# A nanobody interface with a YgiT-type zinc finger protein

The target is a bacterial YgiT-type zinc finger domain-containing protein.

Target sequence: MANCPLCGGEKKLGKTIYSVDLRGGVVVVRDVPAQICSQCGEEWIDAQTAQVLEEIVNEAKKRACQVEVLSF

Starting nanobody, numbered sequentially along its chain: QVQLQESGGGLVQAGGSLRLSCTTSGFTSSSKYLSWFRQAPGEEREFVGEIHIRRDYTRYADSVKGRFTISRDNAKNTFYLQMNSLKTEDTAVYYCARRTHNVQGDTKLLLDPWGQGTQVTVSS

The two are predicted to dock like this:
Amino acid sequence: MANCPLCGGEKKLGKTIYSVDLRGGVVVVRDVPAQICSQCGEEWIDAQTAQVLEEIVNEAKKRACQVEVLSF
Amino acid sequence: QVQLQESGGGLVQAGGSLRLSCTTSGFTSSSKYLSWFRQAPGEEREFVGEIHIRRDYTRYADSVKGRFTISRDNAKNTFYLQMNSLKTEDTAVYYCARRTHNVQGDTKLLLDPWGQGTQVTVSS
Repeated sequence: MANCPLCGGEKKLGKTIYSVDLRGGVVVVRDVPAQICSQCGEEWIDAQTAQVLEEIVNEAKKRACQVEVLSF
Repeated sequence: QVQLQESGGGLVQAGGSLRLSCTTSGFTSSSKYLSWFRQAPGEEREFVGEIHIRRDYTRYADSVKGRFTISRDNAKNTFYLQMNSLKTEDTAVYYCARRTHNVQGDTKLLLDPWGQGTQVTVSS
């Protein structure tokens, strides 16, 4: 388990909220898996999780909603 | 919506220097990183470097280490890419982009929004 690159603190498994502002709306994704630094609070998302988030956001763009809240 | 605008591109001779700017409009406290990417014709966007908006943290692609430096002026909501010892292979459209979360391994993911780009041309 690698330490936080910013401060050297221990990272712990947790969940975060990812949001992106789209033209005409906002998408919020809850319960996103992340490693969260216990010392500085920085949130680290692995590449696999990030890829899924991009897919979720791309699909949400097609629906053209003003506000959309999803779960991971 | 947060918007990013790059400026400062142009034509420069190899060995020369150029400083690009990325100015943000619209406010958000959620973004923590500003990244620079570049794209040569027919290629995919390539990571150049990244700076944390508050912490003393930068990182650079191997191809530009020692030649390029990212800095910030938080009072002006502006980030800079200082490019020294330019080479013809540095010719590209340069983009800035923001993200809220750091991503292990792949630097292209979770970048939104992106700027419109500024052309840098390095002549021999």

Binding has not been measured, and every structure and outcome here is a computed prediction.

## The CDR loops at target Trp44, Ala50 and Leu6

Round 1 tests N102V in CDR3. Put simply, the swap is predicted to make the binder stick less tightly. Binder Asn102 lies against target Trp44 and forms a backbone hydrogen bond with target Ile45, whereas the valine variant has no reliable placement. Valine could make the same backbone bond, so the side chain itself probably matters.

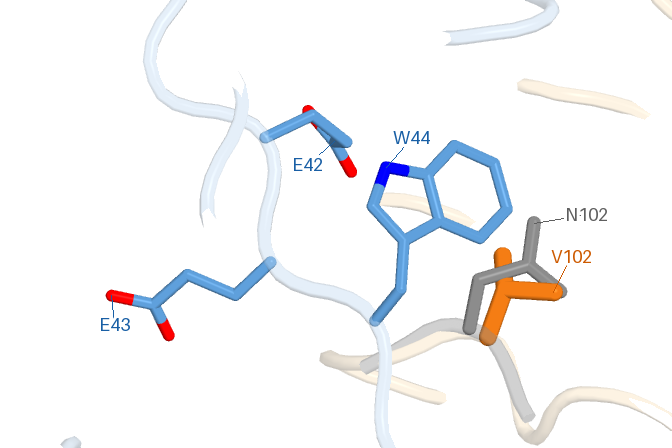
N102V, with the old side chain in gray, the new one in orange, and target Glu42, Glu43 and Trp44 in blue. Dashes in these pictures mark polar contacts in a single prediction; the text follows the consensus of the predictions, so the two can differ.

Given Y33F+V103D in round 2, the variant is expected to fall short of the parent sequence, the best design so far. Binder Tyr33 hydrogen-bonds to target Glu42, and binder Val103 rests on target Ala50. The swaps remove a hydroxyl and put a charge at a nonpolar contact, and either could explain why the binding mode becomes uncertain.

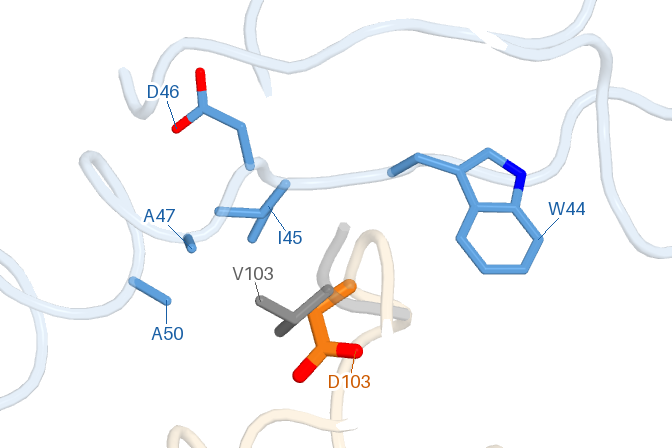
V103D beside target Ile45, Asp46, Ala47 and Ala50.

In round 3, the computed verdict on H52K+R55W is reduced binding. In CDR2, His52 and Arg55 both meet target Leu6, and Arg55 also reaches target Cys40. No well-defined complex emerges for the variant. A flexible lysine or a bulky indole may fit this patch poorly, but their effects cannot be separated.

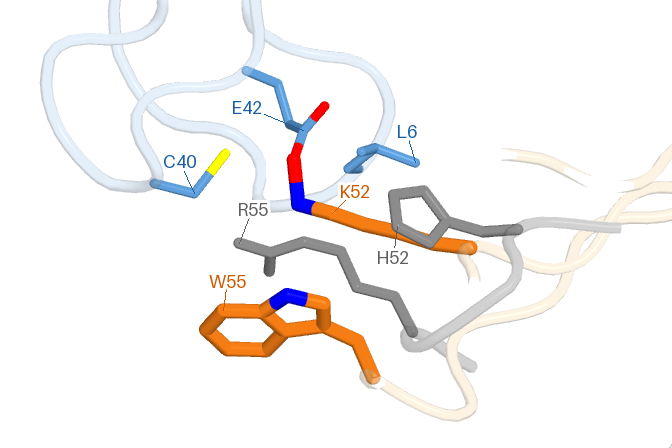
H52K+R55W near target Leu6, Cys40 and Glu42.

## The target helix and neighboring strands

Engineered into the parent sequence in round 4, L110P+L111K loosens predicted binding. Binder Leu110 nestles among target Tyr18, Ile45, Ala50 and Leu53, with its backbone hydrogen-bonded to target Glu54, which binder Leu111 only grazes. The variant cannot be placed with confidence. Proline has less reach and no backbone NH, a plausible cause, although the lysine may contribute.

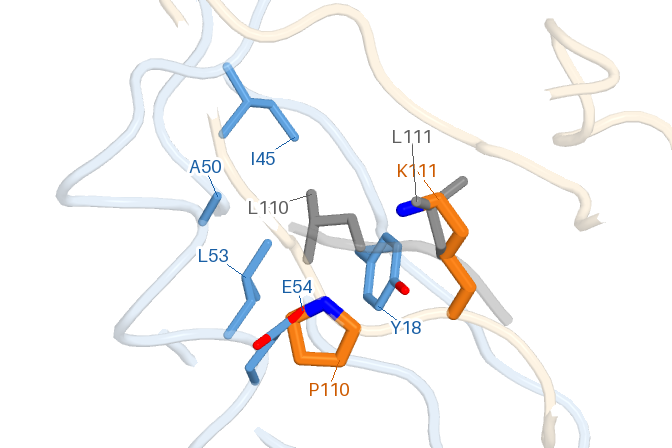
L110P+L111K laid onto the earlier design's pose, with target Tyr18, Ile45, Ala50, Leu53 and Glu54.

If S29F is introduced, as in round 5, binding is expected to stay about the same. Ser29 in CDR1 has no stable partner, and phenylalanine merely brushes target Ser19. The ring apparently buries too little surface to matter, and the swap is not kept.

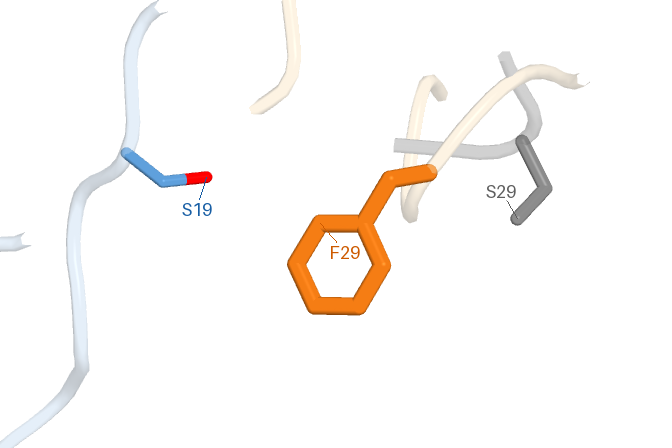
S29F beside target Ser19.

With N102D in round 6, modelled binding comes out weaker than for the parent sequence. Binder Asn102's seat on target Trp44 and Ile45 gives way to an uncertain arrangement. Aspartate has nearly the same shape, but it lacks the amide's hydrogen-bond donor and brings negative charge near target Glu42 and Glu43, which probably repel it.

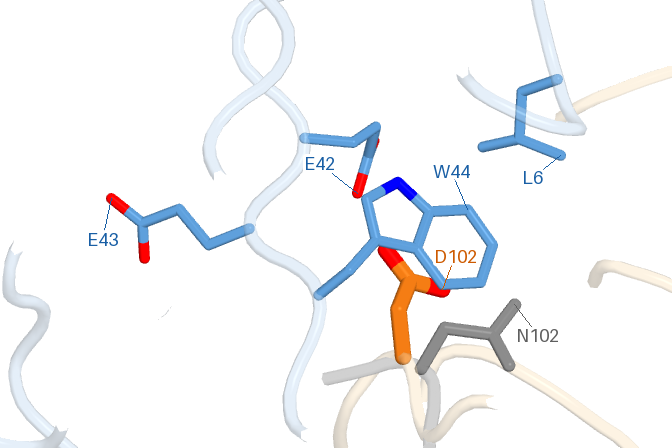
N102D among target Leu6, Glu42, Glu43 and Trp44.

Round 7 combines N102V+L109W, and the prediction is simply a looser hold. Binder Leu109 lies along the target helix at Ala47, Ala50, Gln51 and Glu54, while the variant's contacts cannot be trusted. Because N102V is already unfavorable alone, this says little about tryptophan. The starting nanobody remains the parent sequence.

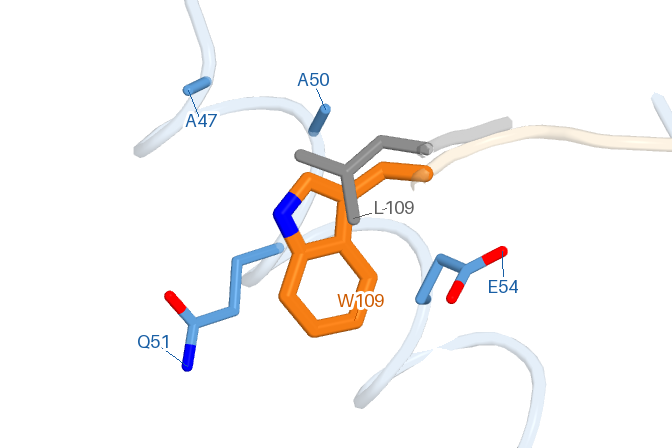
L109W against target Ala47, Ala50, Gln51 and Glu54.

## The surfaces around target Ile45 and Leu6

Given K32Y+Q104M in round 8, the variant is expected to surpass the parent sequence in binding. Binder Lys32 forms a salt bridge with target Glu42, whereas tyrosine finds no lasting contact. In CDR3, Met104 retains the glutamine's contact with target Trp44 and its backbone bond to target Ile45, and adds packing against target Gln35, Ile45 and Asp46. The flexible, less polar side chain may fit this surface better, though this round cannot divide the credit. Both swaps are carried forward.

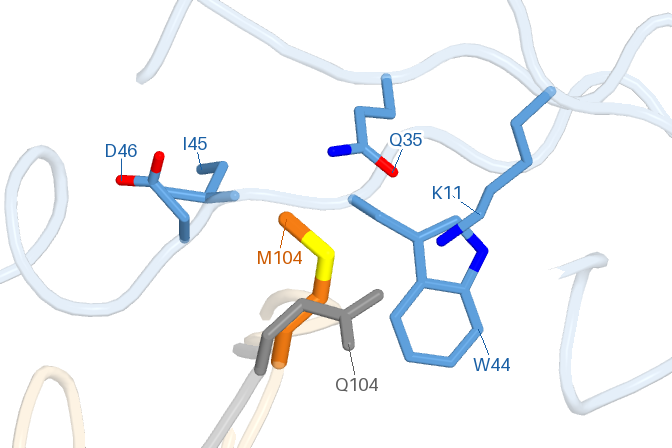
Q104M with target Gln35, Trp44, Ile45 and Asp46.

The predicted verdict on R55K+L110F, in round 9, is improved binding. Binder Lys55 stays on target Leu6 but lacks the arginine's salt bridge to target Glu42. Binder Phe110 keeps the leucine's contacts with target Tyr18, Ala50 and Leu53 and also reaches Ile45, though the backbone bond to target Glu54 drops out. Binder His101 slips off target Ile45, and binder Leu109 off target Ala47. Fuller occupation of the hydrophobic patch may outweigh these losses, but neither swap is tested alone. Both join the parent sequence.

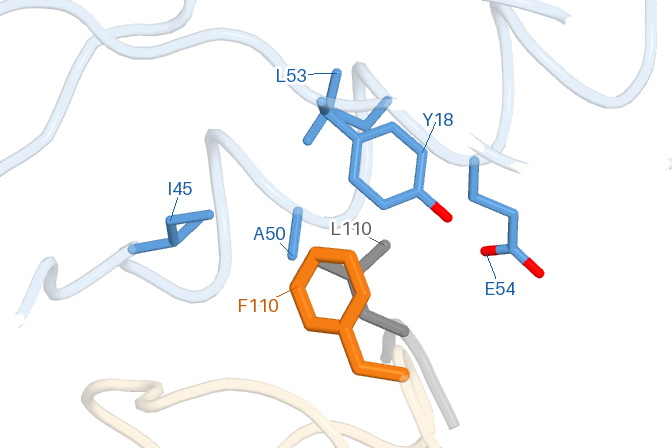
L110F among target Tyr18, Ile45, Ala50, Leu53 and Glu54.

Built into this parent sequence in round 10, T107N+F110R greatly loosens modelled binding. Binder Thr107 only skims target Ala47, whereas Phe110 occupies the hydrophobic patch between the target's strands and helix. The variant finds no convincing position. The cost of burying arginine's charge there is the likelier cause.

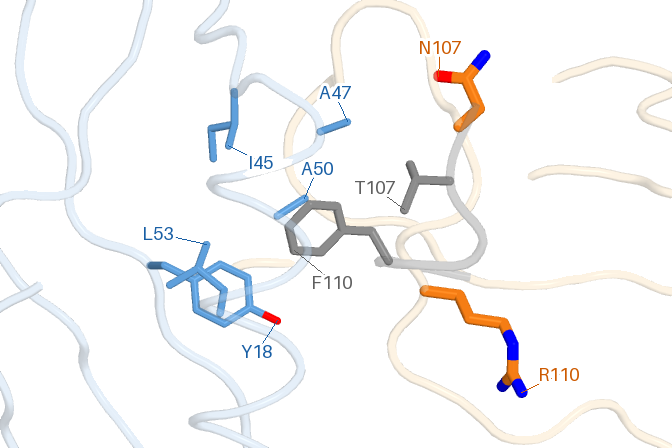
T107N+F110R with target Tyr18, Ile45, Ala47, Ala50 and Leu53.

If V103Y+L109R is introduced, as in round 11, binding is predicted to weaken sharply. Binder Val103 has only glancing contact with target Trp44 and Ile45, while tyrosine spreads over target Ile45, Asp46, Ala47 and Ala50. Binder Arg109 keeps the leucine's helix contacts and adds a salt bridge to target Glu54. Elsewhere, binder Lys55 pairs with target Glu42, and binder His101 returns to target Ile45. These gains do not explain the result, and they show that a richer-looking interface can still rank lower.

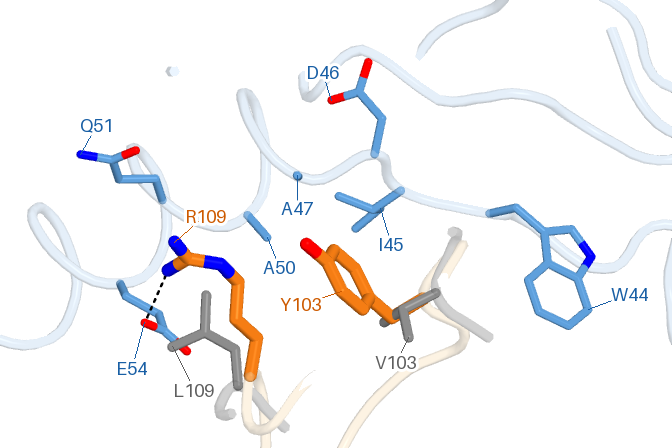
V103Y+L109R along target Ile45, Asp46, Ala47, Ala50, Gln51 and Glu54.

With K55P+D106S in round 12, computed binding comes out far weaker than for the parent sequence. Binder Lys55 leans on target Leu6, binder Asp106 has no regular partner, and the variant's placement is unresolved. Proline may distort CDR2, or the aspartate may help shape CDR3 without touching the target.

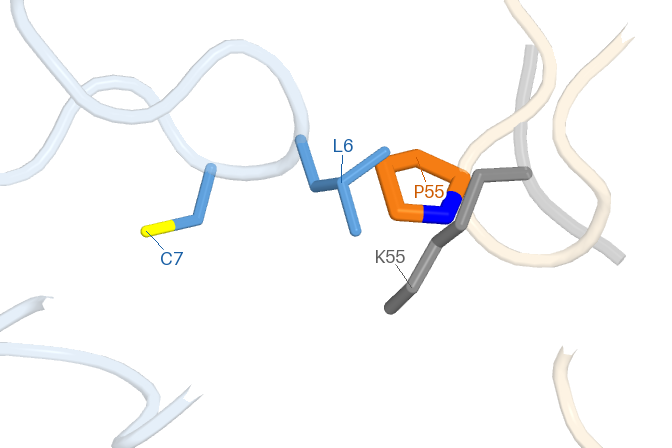
K55P laid onto the earlier design's pose, beside target Leu6 and Cys7.

## CDR3 along the target's Trp44 strand

Round 13 applies M104Q, which in plain terms is predicted to make the binder hold less tightly. Glutamine preserves the backbone bonds to target Ile45 and Ala47 but loses the methionine's packing against target Gln35, Trp44, Ile45 and Asp46. This single reversal supports a contribution from binder Met104 itself, probably through side-chain fit, and methionine stays.

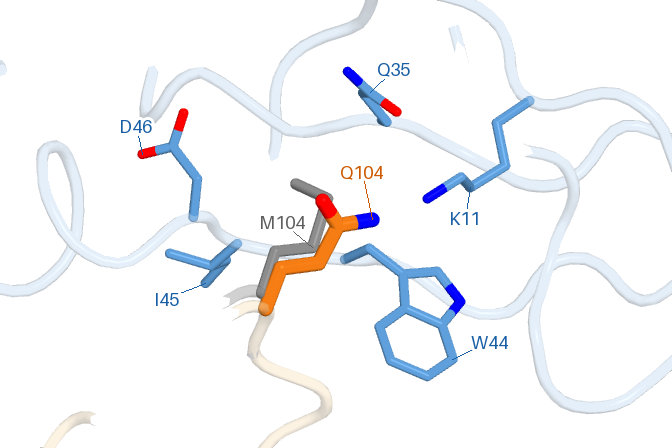
M104Q with target Gln35, Trp44, Ile45 and Asp46.

Given N102I+V103W in round 14, binding is expected to fall far short of the parent sequence's. Besides its contacts with target Trp44 and Ile45, binder Asn102 now hydrogen-bonds to target Glu42 and the backbone of Glu43, while binder Val103 remains peripheral. The variant yields no dependable complex. Isoleucine cannot supply the amide's bonds, and tryptophan may add crowding.

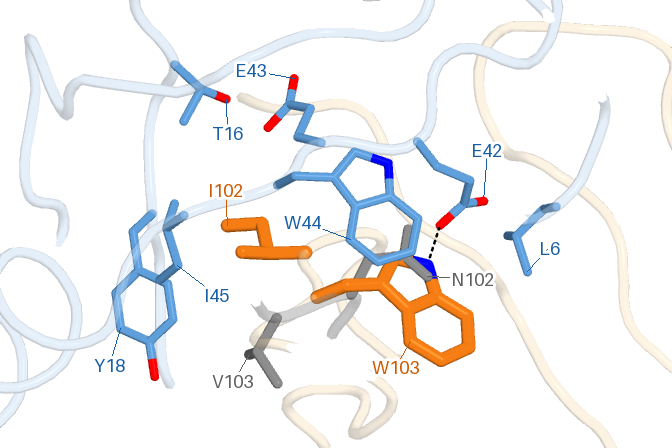
N102I+V103W near target Tyr18, Glu42, Glu43, Trp44 and Ile45.

In round 15, the modelled verdict on N102G is greatly reduced binding. Glycine makes backbone bonds to target Glu43 and Ile45, but the asparagine's contacts with target Glu42 and Trp44 disappear. Binder His101 leaves target Tyr18, and binder Met104 stops packing against target Gln35 and Ile45. New hydrogen bonds from binder Ser31 and Tyr33 to target Glu42 do not compensate. Asn102, which is retained, seems to organize the surrounding loop.

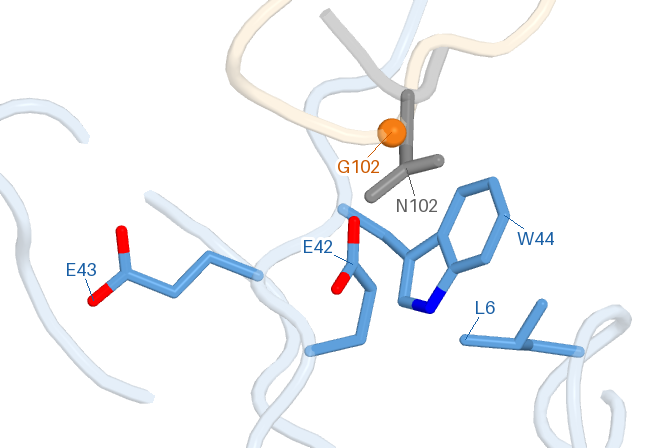
N102G among target Leu6, Glu42, Glu43 and Trp44.

## The target's Tyr18 strand and CDR1

Engineered into the parent sequence in round 16, T100H tightens predicted binding. Binder Thr100 makes no consistent contact, whereas histidine hydrogen-bonds to target Tyr18 and rests against both it and target Val20. The imidazole ring offers reach, a flat face and polar nitrogens, which plausibly suit a tyrosine partner. Binder Thr28, Lys55 and His101 also engage target Asp21, Glu42 and Ile45, respectively, while binder Leu109 parts from target Glu54. The swap is carried forward.

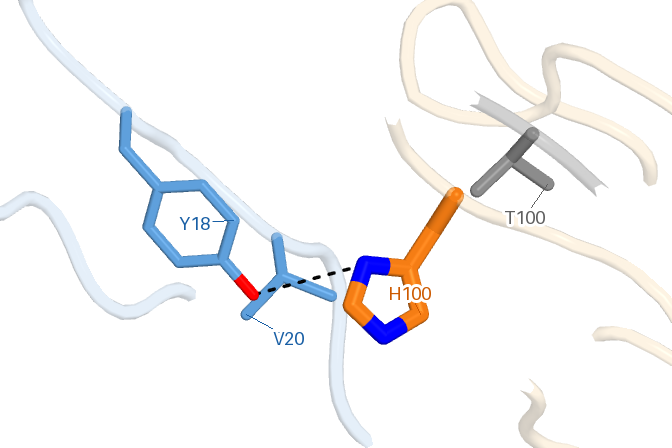
T100H beside target Tyr18 and Val20.

If S30R+Y33F is introduced, as in round 17, binding is expected to weaken. Binder Ser30 lightly touches target Ser19, Val20 and Asp21, and arginine settles on none of them. Binder Phe33 sits more fully on target Leu6 and Trp44 than the tyrosine does, and binder Tyr57 and Leu109 gain contacts. However, binder Thr28 loses its bond to target Asp21, and binder His100 loses its bond to target Tyr18 and its contact with Val20. A shift away from this strand may be the cause, with either swap responsible. Neither is kept.

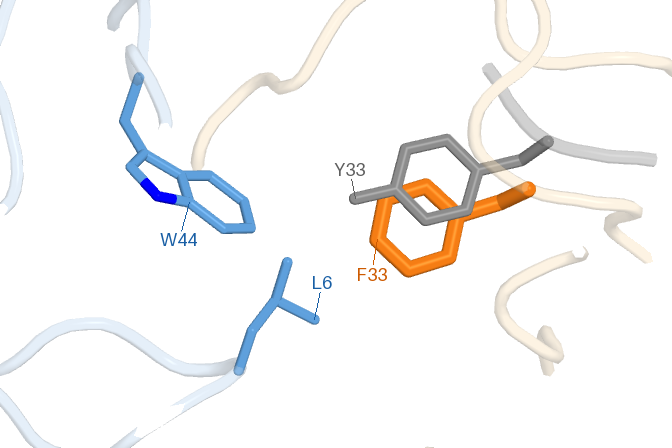
Y33F beside target Leu6 and Trp44.

## The whole interface

The best design overall comes from round 16. It carries K32Y+R55K+T100H+Q104M+L110F, has a confidently modelled interface, and is predicted to bind far better than the start.

Final sequence: QVQLQESGGGLVQAGGSLRLSCTTSGFTSSSYYLSWFRQAPGEEREFVGEIHIRKDYTRYADSVKGRFTISRDNAKNTFYLQMNSLKTEDTAVYYCARRHHNVMGDTKLFLDPWGQGTQVTVSS

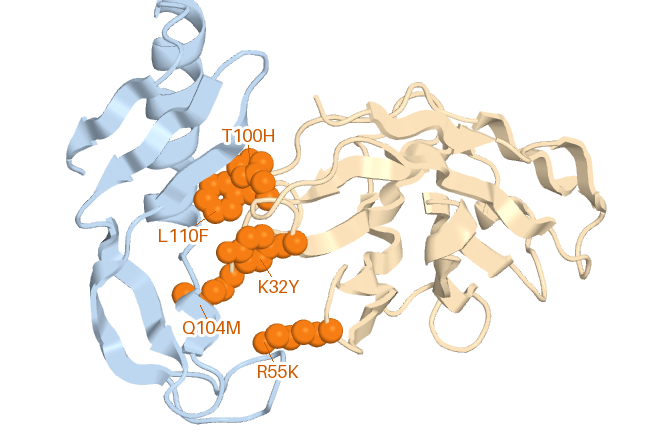
The final complex, with the target in pale blue, the binder in pale orange, and side chains that differ from the start as orange spheres.

The predictions favor a binder whose CDR3 pairs its backbone with the target strand at Ile45. They prefer a neutral amide at binder position 102, where valine, aspartate and glycine each fare worse than asparagine. Methionine at binder 104 suits the surface around target Trp44, and histidine at binder 100 suits target Tyr18 and Val20.

Paired swaps suggest, less directly, a small nonpolar residue at binder 103, leucine at 109 along the target helix, and phenylalanine at 110 in the hydrophobic patch. Around this core, binder His52 and Tyr57 cover target Leu6, while binder Lys55, Arg98 and Asp112 complement the charges of target Glu42, Asp21 and Lys61, respectively. The predictions disfavor variants with proline at binder 55 or 110, arginine at 109 or 110, or an acidic or bulky aromatic residue at 103.